The binder covers a helical surface of the protein GrpE from Micrococcales, where a strip of leucine, valine and isoleucine side chains runs between charged and polar residues. It is a 71-residue minibinder that lays its first and third helices against this strip. Every structure and every effect on binding described here is a computed prediction, not a measurement.

Target sequence, which may be one domain of the protein: MTEELDAAKAEAAEHKDALARLQAEYVNYRNRITRDRAGDRDATVASVIERLLPVLDDLDLARKHGDLEDGPLALIAQKLEGAFGDLDVERVGEVGEVFDIAKHEAIAQLPNPEATEETVADVVQIGYRIGERLLRAAKVAVQVPSA

Starting binder: SAEERAERLGRAVDALFEILREGKKNGESKEEVRERIMSVLEEAGDDNPDVIEVIKVLRDIFMDFLDALWQ

Predicted starting complex, target first:
Amino acid sequence: MTEELDAAKAEAAEHKDALARLQAEYVNYRNRITRDRAGDRDATVASVIERLLPVLDDLDLARKHGDLEDGPLALIAQKLEGAFGDLDVERVGEVGEVFDIAKHEAIAQLPNPEATEETVADVVQIGYRIGERLLRAAKVAVQVPSA
Amino acid sequence: SAEERAERLGRAVDALFEILREGKKNGESKEEVRERIMSVLEEAGDDNPDVIEVIKVLRDIFMDFLDALWQ
């Protein structure tokens, strides 16, 4: 009788351990599915956004020239930028950022004896990303420490 | 697959821009162009939640373009 009870307790402990391992495997499976689902959504959106980028570039150029301060074009720009936000599209590239090859493409290097690291001096073309997916790197001029 | 959906939606965007260009070049009415835009969006759509989300955004964008270009 005592030996049967001990055997039953040992078997229960083994099942408890097996259940814990299965639960961990299920969590890992769910996390992978969630990540894959987000990647699929981002890929679906990317082709559309890439075709709209030239319009955004023209609006950015108009803004730099002061041609986008008010009126119907400014309203359209605001609504388009809002729509990109709704799709989780983010602008990439800002003056003063530390240069990062994962985000930026350096098209010019500007020696600066006061610089201590490579930083973005000018954003020539805005980059875009959706989630972790880089749609386009920002084309930048980079300040580099002088040798 | 996500690649097939992306390609279909990308072709839809290309067609939408062409509709705007052709409509302006040929003197089409705002209503005629709107109907062509809606037809493209209906053909490109399906029951996939990602496609539904994108189609809603594209419709809003291209209706705004239409309103701006056909003043």
């Amino acid at each position: 009788m005592t030996e049967e009870l001990d055997a039953a307790k040992a078997e229960a402990a083994e099942h408890k351990d097996a259940l814990a391992r299965l639960q961990a495997e299920y969590v890992n499976y769910r996390n992978r599915i969630t990540r894959d689902r987000a990647g699929d959504r981002d890929a679906t959106v990317a082709s559309v956004i890439e075709r709209l980028l030239p319009v955004l570039d023209d609006l950015d150029l108009a803004r730099k020239h002061g041609d986008l301060e008010d009126g119907p074009l400014a309203l359209i720009a605001q609504k388009l930028e809002g729509a990109f936000g709704d799709l989780d599209v983010e602008r990439v590239g800002e003056v003063g950022e530390v240069f990062d090859i994962a985000k930026h493409e350096a098209i010019a290097q500007l020696p600066n004896p006061e610089a201590t690291e490579e930083t973005v001096a000018d954003v020539v073309q805005i980059g875009y990303r959706i989630g972790e997916r880089l749609l386009r790197a920002a084309k930048v001029a980079v300040q580099v420490p002088s040798a | 697959s996500a690649e097939e959906r992306a390609e279909r939606l990308g072709r839809a965007v290309d067609a939408l821009f062409e509709i705007l260009r052709e409509g302006k070049k040929n003197g089409e009415s705002k209503e005629e162009v709107r109907e062509r835009i809606m037809s493209v969006l209906e053909e490109a759509g399906d029951d996939n939640p990602d496609v539904i989300e994108v189609i809603k955004v594209l419709r809003d964008i291209f209706m705004d373009f239409l309103d701006a270009l056909w003043q």

Each step makes one or more swaps in the working design, the best so far, and is compared with it.

Step 1. Binder V57, in helix 3, rests against target A83 and L87. What does V to I at position 57 do?

Prediction: Affinity is essentially unchanged, and V57 stays. Isoleucine keeps the contact with L87 but not with A83, so its extra carbon seems to add no useful packing.

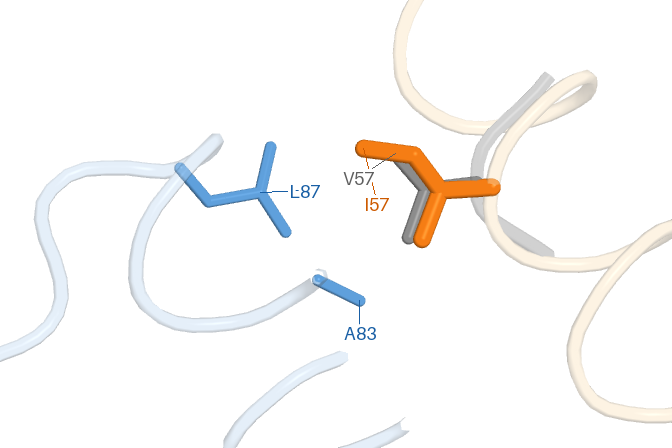
V to I at position 57 beside A83 and L87, with the old side chain gray, the new one orange and target residues blue. These views use one predicted model apiece and draw its polar contacts as dashes; the text goes by what most predictions agree on, which may be fewer bonds.

Step 2. In helix 1, binder V13 touches target V48 and R51. How does V to T at position 13 fare?

Prediction: It ranks better, and T13 joins the working design. Threonine touches R51 but no longer V48, while binder F65 picks up a contact with target L80. A more polar side chain of similar shape may suit the neighborhood of an arginine, or the helices may settle a little differently.

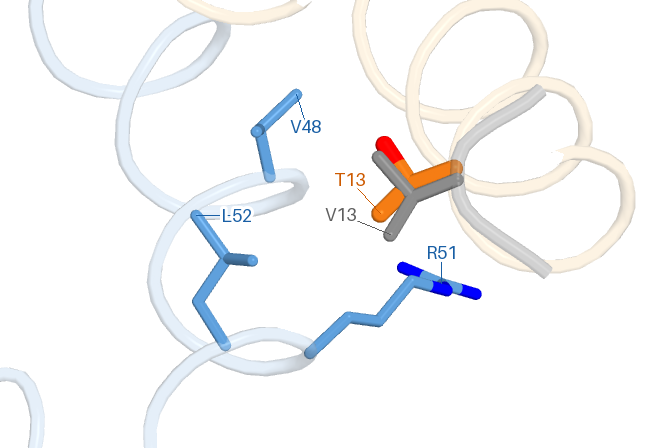
V to T at position 13, with target V48, R51 and L52.

Step 3. Binder D50, in helix 3, lies against target R41 and T44. What follows from D to A at position 50?

Prediction: Modelled affinity falls, so D50 is kept. Alanine touches the same residues, which suggests that the missing charge matters. Target R41 and R37 make this area positive, and D50 forms a salt bridge with R37 in the starting model.

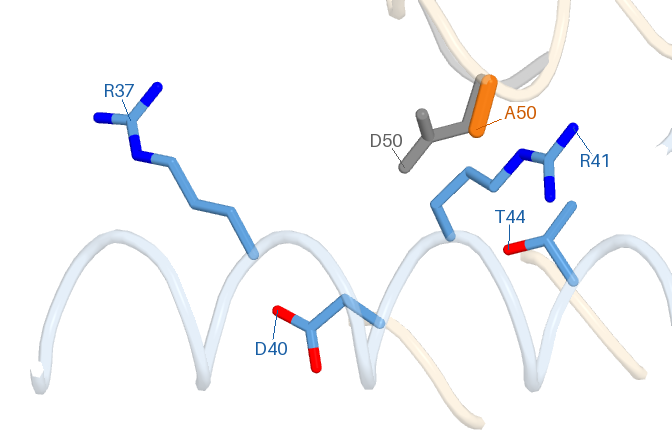
D to A at position 50, with target R37, D40, R41 and T44.

Step 4. Farther along helix 3, binder D64 touches target K79 and forms a salt bridge with it. What is the effect of D to T at position 64?

Prediction: The swap is predicted to be helpful and is carried forward. Threonine gives up the salt bridge but stays against K79 and also reaches I76. Its methyl group can cover nonpolar surface, which is probably worth more here than an ion pair competing with water.

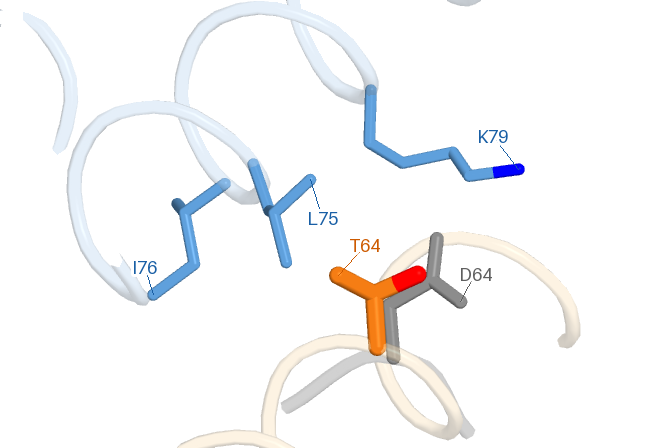
D to T at position 64, with target L75, I76 and K79.

Step 5. Binder D14, in helix 1, lies against target R51 and makes a salt bridge to it. How does T fare in place of D at position 14?

Prediction: This variant scores below the working design and is dropped. T14 makes a hydrogen bond to R51, but the packing and the charge pairing are gone. A neutral hydroxyl appears to be a poor substitute for the carboxylate.

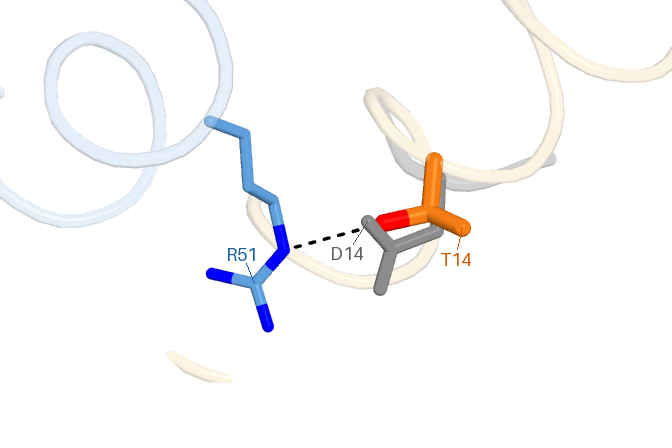
D to T at position 14, with target R51.

Step 6. Binder G10, in helix 1, makes a hydrogen bond to target R51 through its backbone. What happens with G to Q at position 10?

Prediction: The design is less likely to bind, by the model, and G10 stays. Glutamine touches S47 and R51 and bonds to the backbone of S47. However, binder A2 loses target D40, and binder A6 loses its backbone hydrogen bond to S47. The added side chain may prop the start of helix 1 away from the target.

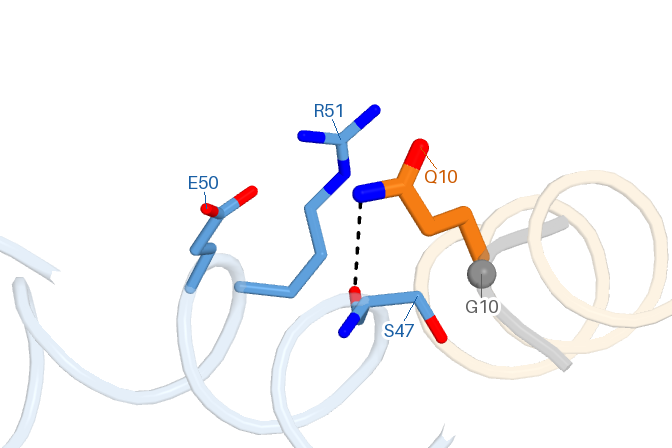
G to Q at position 10, with target S47, E50 and R51.

Step 7. Binder D50 sits against target R41 and T44. How does the design respond to D to W at position 50?

Prediction: Computed affinity falls steeply, and the swap is discarded. Tryptophan touches only R41, and binder V54 loses target V45. Like alanine, it removes the negative charge, and its bulk probably disturbs the neighboring packing as well.

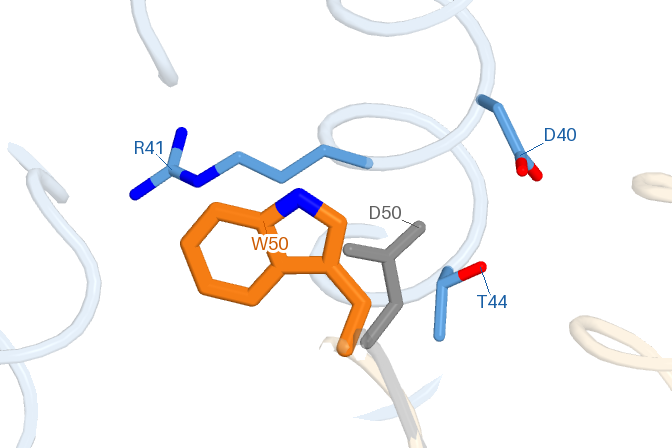
D to W at position 50, with target D40, R41 and T44.

Step 8. Binder G10 meets target R51 with a backbone hydrogen bond. What comes of G to S at position 10?

Prediction: It ranks far worse, so glycine remains. Serine also makes a hydrogen bond to R51, and the contacts do not explain why it fares worse than the larger glutamine. Both results are consistent with a close approach that leaves little room for a side chain.

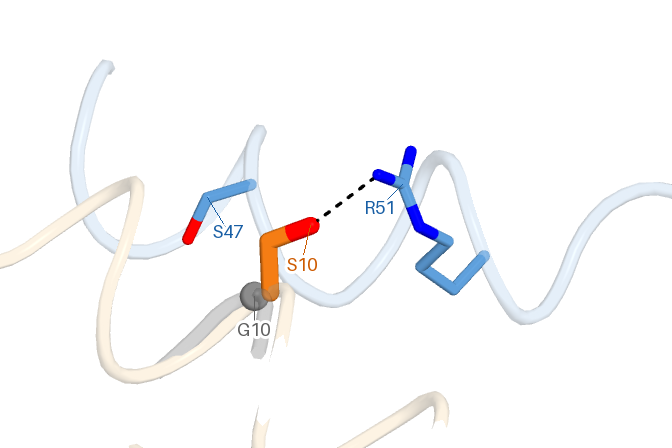
G to S at position 10, with target S47 and R51.

Step 9. Binder D14 pairs its charge with target R51. What does D to N at position 14 do?

Prediction: The swap is predicted to be harmful and is not kept. Asparagine has nearly the shape of aspartate, and it both touches R51 and makes a hydrogen bond to it. With threonine also falling short, the negative charge is the likely asset at this position.

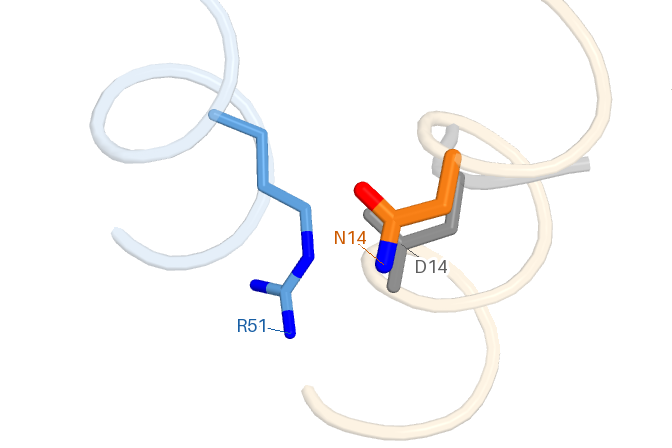
D to N at position 14, with target R51.

Step 10. Binder F62, in helix 3, only grazes target L52. What is the result of F to P at position 62?

Prediction: The variant scores far below the working design, which keeps F62. Proline makes no lasting target contact, and binder I61 loses target A83. Proline cannot donate the backbone hydrogen bond a helix needs, and removing the phenyl ring may also weaken the binder's own packing.

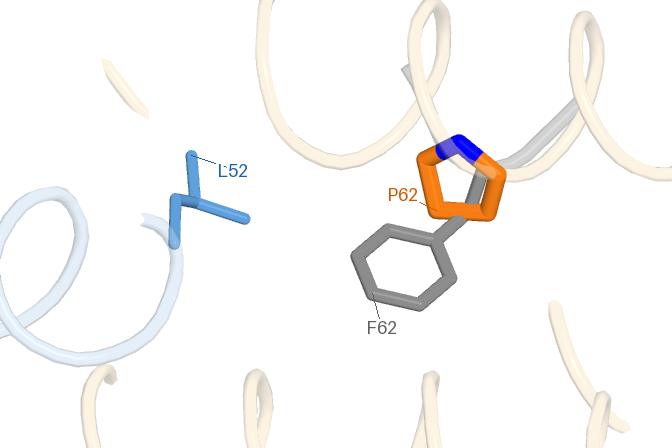
F to P at position 62, with target L52.

Step 11. Binder V54 nestles against target V45 and V48, while binder F62 brushes L52. How do V to T at position 54 and F to Q at position 62 fare together?

Prediction: The pair is much less likely to bind, by the model, and neither swap is kept. T54 holds V48 but loses V45, and Q62 has no stable contact with the target. Both put polar groups where nonpolar ones were, plausibly harming the interface, the fold or both. Their shares cannot be separated.

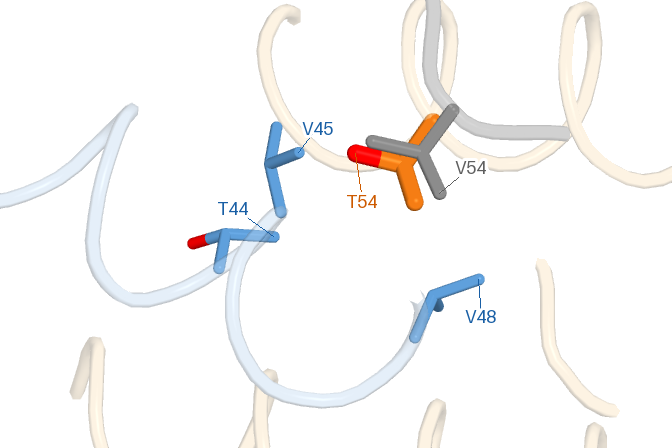
V to T at position 54, with target T44, V45 and V48.

Step 12. Near the end of helix 3, binder F65 and A68 both touch target I76. What follows from F to M at position 65 with A to V at position 68?

Prediction: Predicted affinity rises, and both swaps enter the working design. M65 stays on I76, while V68 reaches P72 and L75 as well as I76. Fuller coverage of this nonpolar patch is a plausible reason, perhaps aided by methionine's flexibility, but neither swap is tested alone.

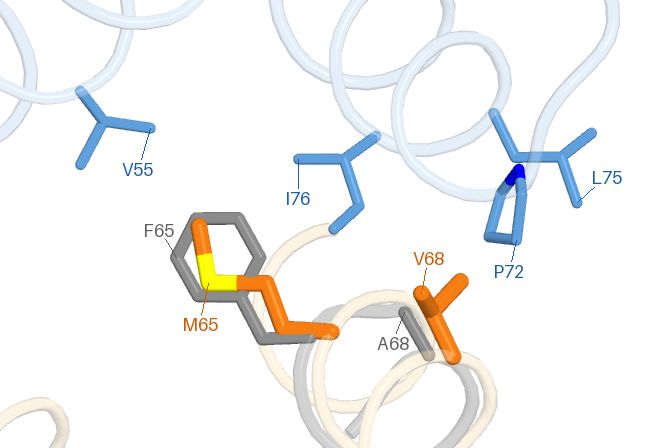
F to M at position 65 and A to V at position 68, with target V55, P72, L75 and I76.

Step 13. Binder E3, early in helix 1, has no persistent contact with the target. What is the effect of E to A at position 3?

Prediction: The swap is predicted to be harmless but brings no clear gain, so E3 stays. Alanine makes no steady contact either, as fits a position outside the interface.

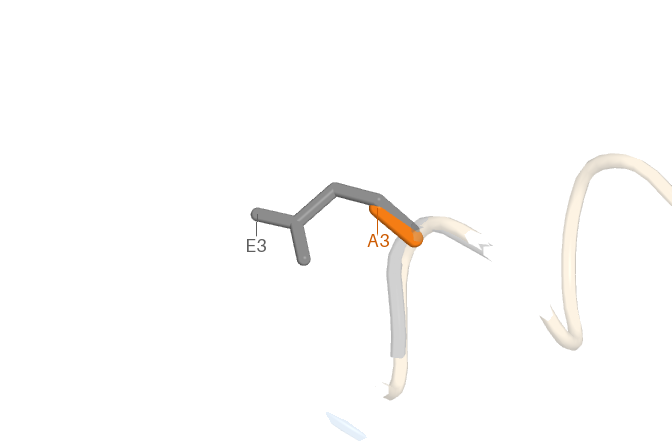
E to A at position 3, with no target residue near enough to draw.

Step 14. Binder A2 touches target D40, and binder V68 covers P72, L75 and I76. What happens with A to E at position 2 and V to Y at position 68?

Prediction: This design ranks far worse, and both swaps are dropped. E2 still touches D40, placing like charges close together. Y68 keeps P72 and I76 but trades L75 for L73. Repulsion at one end, a poorly fitting ring at the other, or both could be responsible.

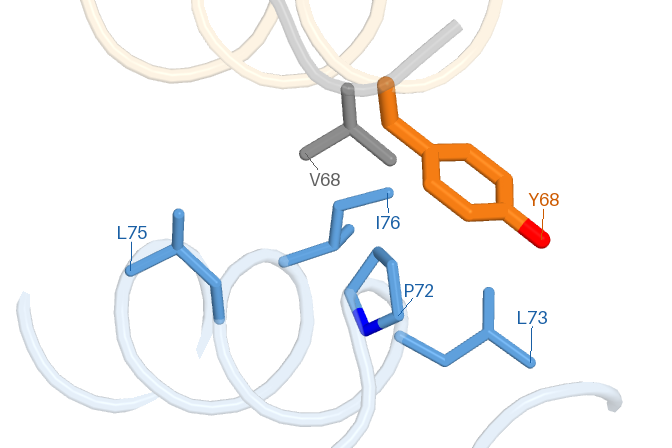
V to Y at position 68, with target P72, L73, L75 and I76.

Step 15. Binder A2 lies by target D40, and binder L58, in helix 3, rests on target V48. What comes of A to R at position 2 with L to K at position 58?

Prediction: Modelled affinity falls sharply, and the working design stands. The model cannot place this binder reliably, so no new contacts can be read from it. Burying a lysine against nonpolar V48 would be costly, but the arginine may contribute too.

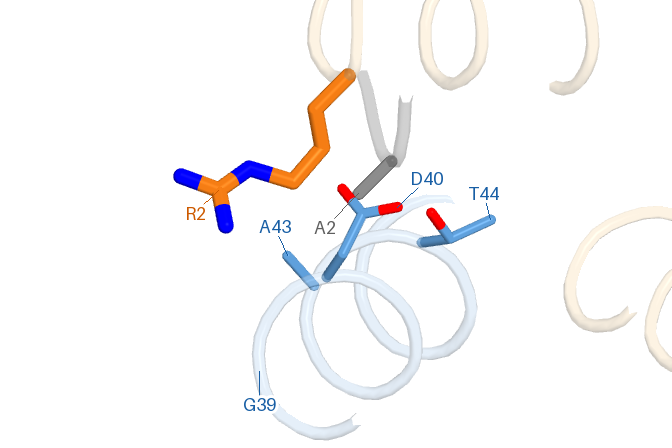
A to R at position 2, with target G39, D40, A43 and T44.

Step 16. Binder E53, in helix 3, forms a salt bridge with target R41 and touches L87. How does E to A at position 53 fare?

Prediction: It scores below the working design, so E53 is retained. Alanine keeps neither contact. Farther along, binder T64 gains target L75, while binder D60 loses K79 and I61 loses A83. Glutamate probably helps hold helix 3 in position through both its charge and its reach.

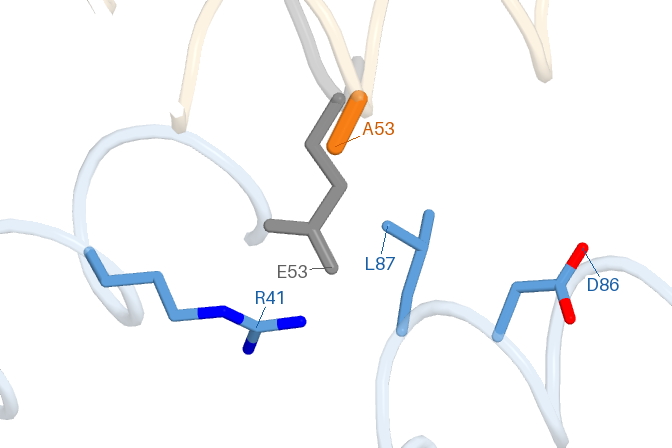
E to A at position 53, with target R41, D86 and L87.

Step 17. Binder E35, in helix 2, makes no regular contact with the target. What does E to R at position 35 do?

Prediction: The design ranks about level, and E35 is left in place. Arginine also stays clear of the target, which likely explains why reversing the charge matters so little.

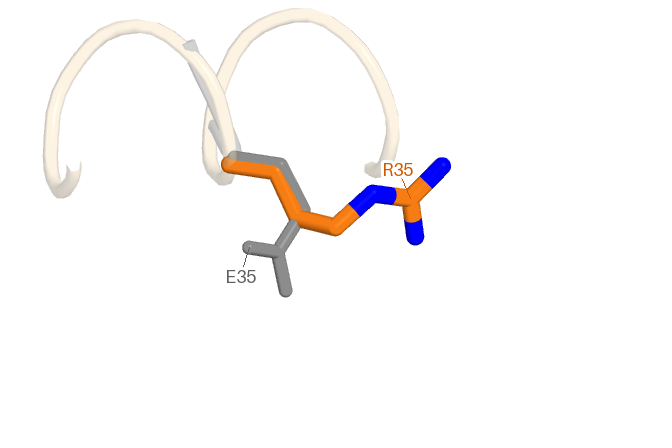
E to R at position 35, with no target residue close enough to appear.

Step 18. Binder G10 bonds through its backbone to target R51, and binder D50 touches target R41 and T44. What is the result of G to E at position 10 with D to W at position 50?

Prediction: The combination is predicted to be very harmful and is rejected. E10 touches S47 and R51 and forms a salt bridge with R51, but sits near the like charge of target E50. W50 touches R41 and T44. As with glutamine at position 10, binder A2 loses D40 and A6 loses its bond to S47. Since W50 alone already ranks far worse, the effect of E10 is uncertain.

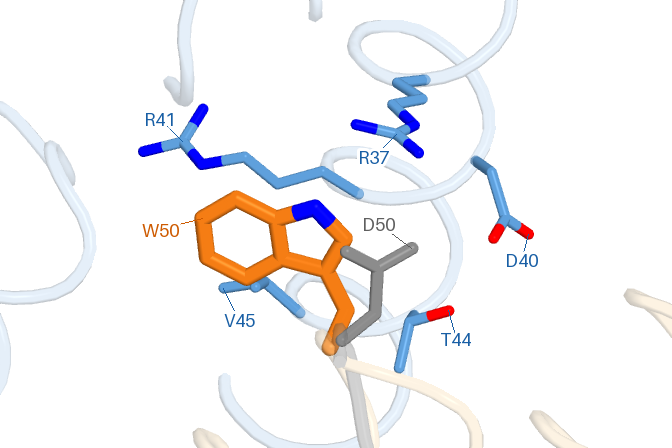
D to W at position 50, with target R37, D40, R41, T44 and V45.

The best design overall comes from step 12. It carries V to T at position 13, D to T at position 64, F to M at position 65 and A to V at position 68. It ranks far better than the start, and its interface is predicted with confidence.

Final binder: SAEERAERLGRATDALFEILREGKKNGESKEEVRERIMSVLEEAGDDNPDVIEVIKVLRDIFMTMLDVLWQ

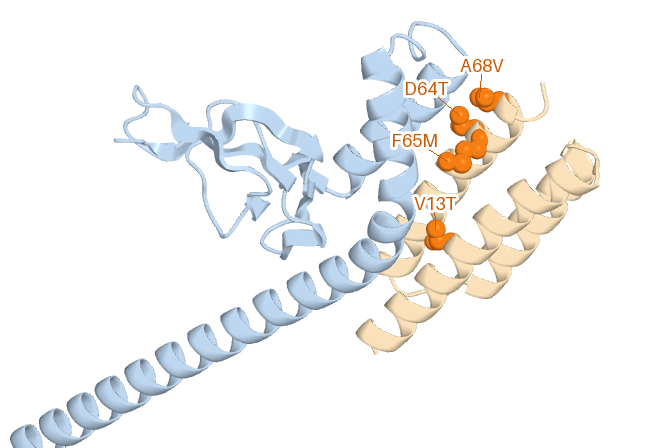
The final complex, with the target pale blue, the binder pale orange and the side chains that differ from the start as orange spheres.

The predictions favor a nonpolar center. Binder F17 covers target L52 and V55, V54 and L58 meet V48, and V57 and I61 cover the area of L80, A83 and L87, though F17 and I61 are never varied. Toward target I76, the model prefers threonine at binder position 64, with methionine at 65 and valine at 68 as a pair.

Around that center, the predictions favor acidic side chains at binder positions 14, 50 and 53, facing target R51 and R41. Close to R51, they also favor glycine at position 10 and threonine at 13. Salt bridges differ in value, since the one from position 64 to target K79 can be traded for packing. Binder positions 3 and 35 tolerate the swaps tried.

By the model, the things to avoid are a side chain at position 10, loss of those acidic residues, bulk at 50 and proline at 62. On weaker evidence from paired swaps, the predictions also argue against polar or charged residues at 54, 58 and 62, a charged residue at 2 and tyrosine at 68.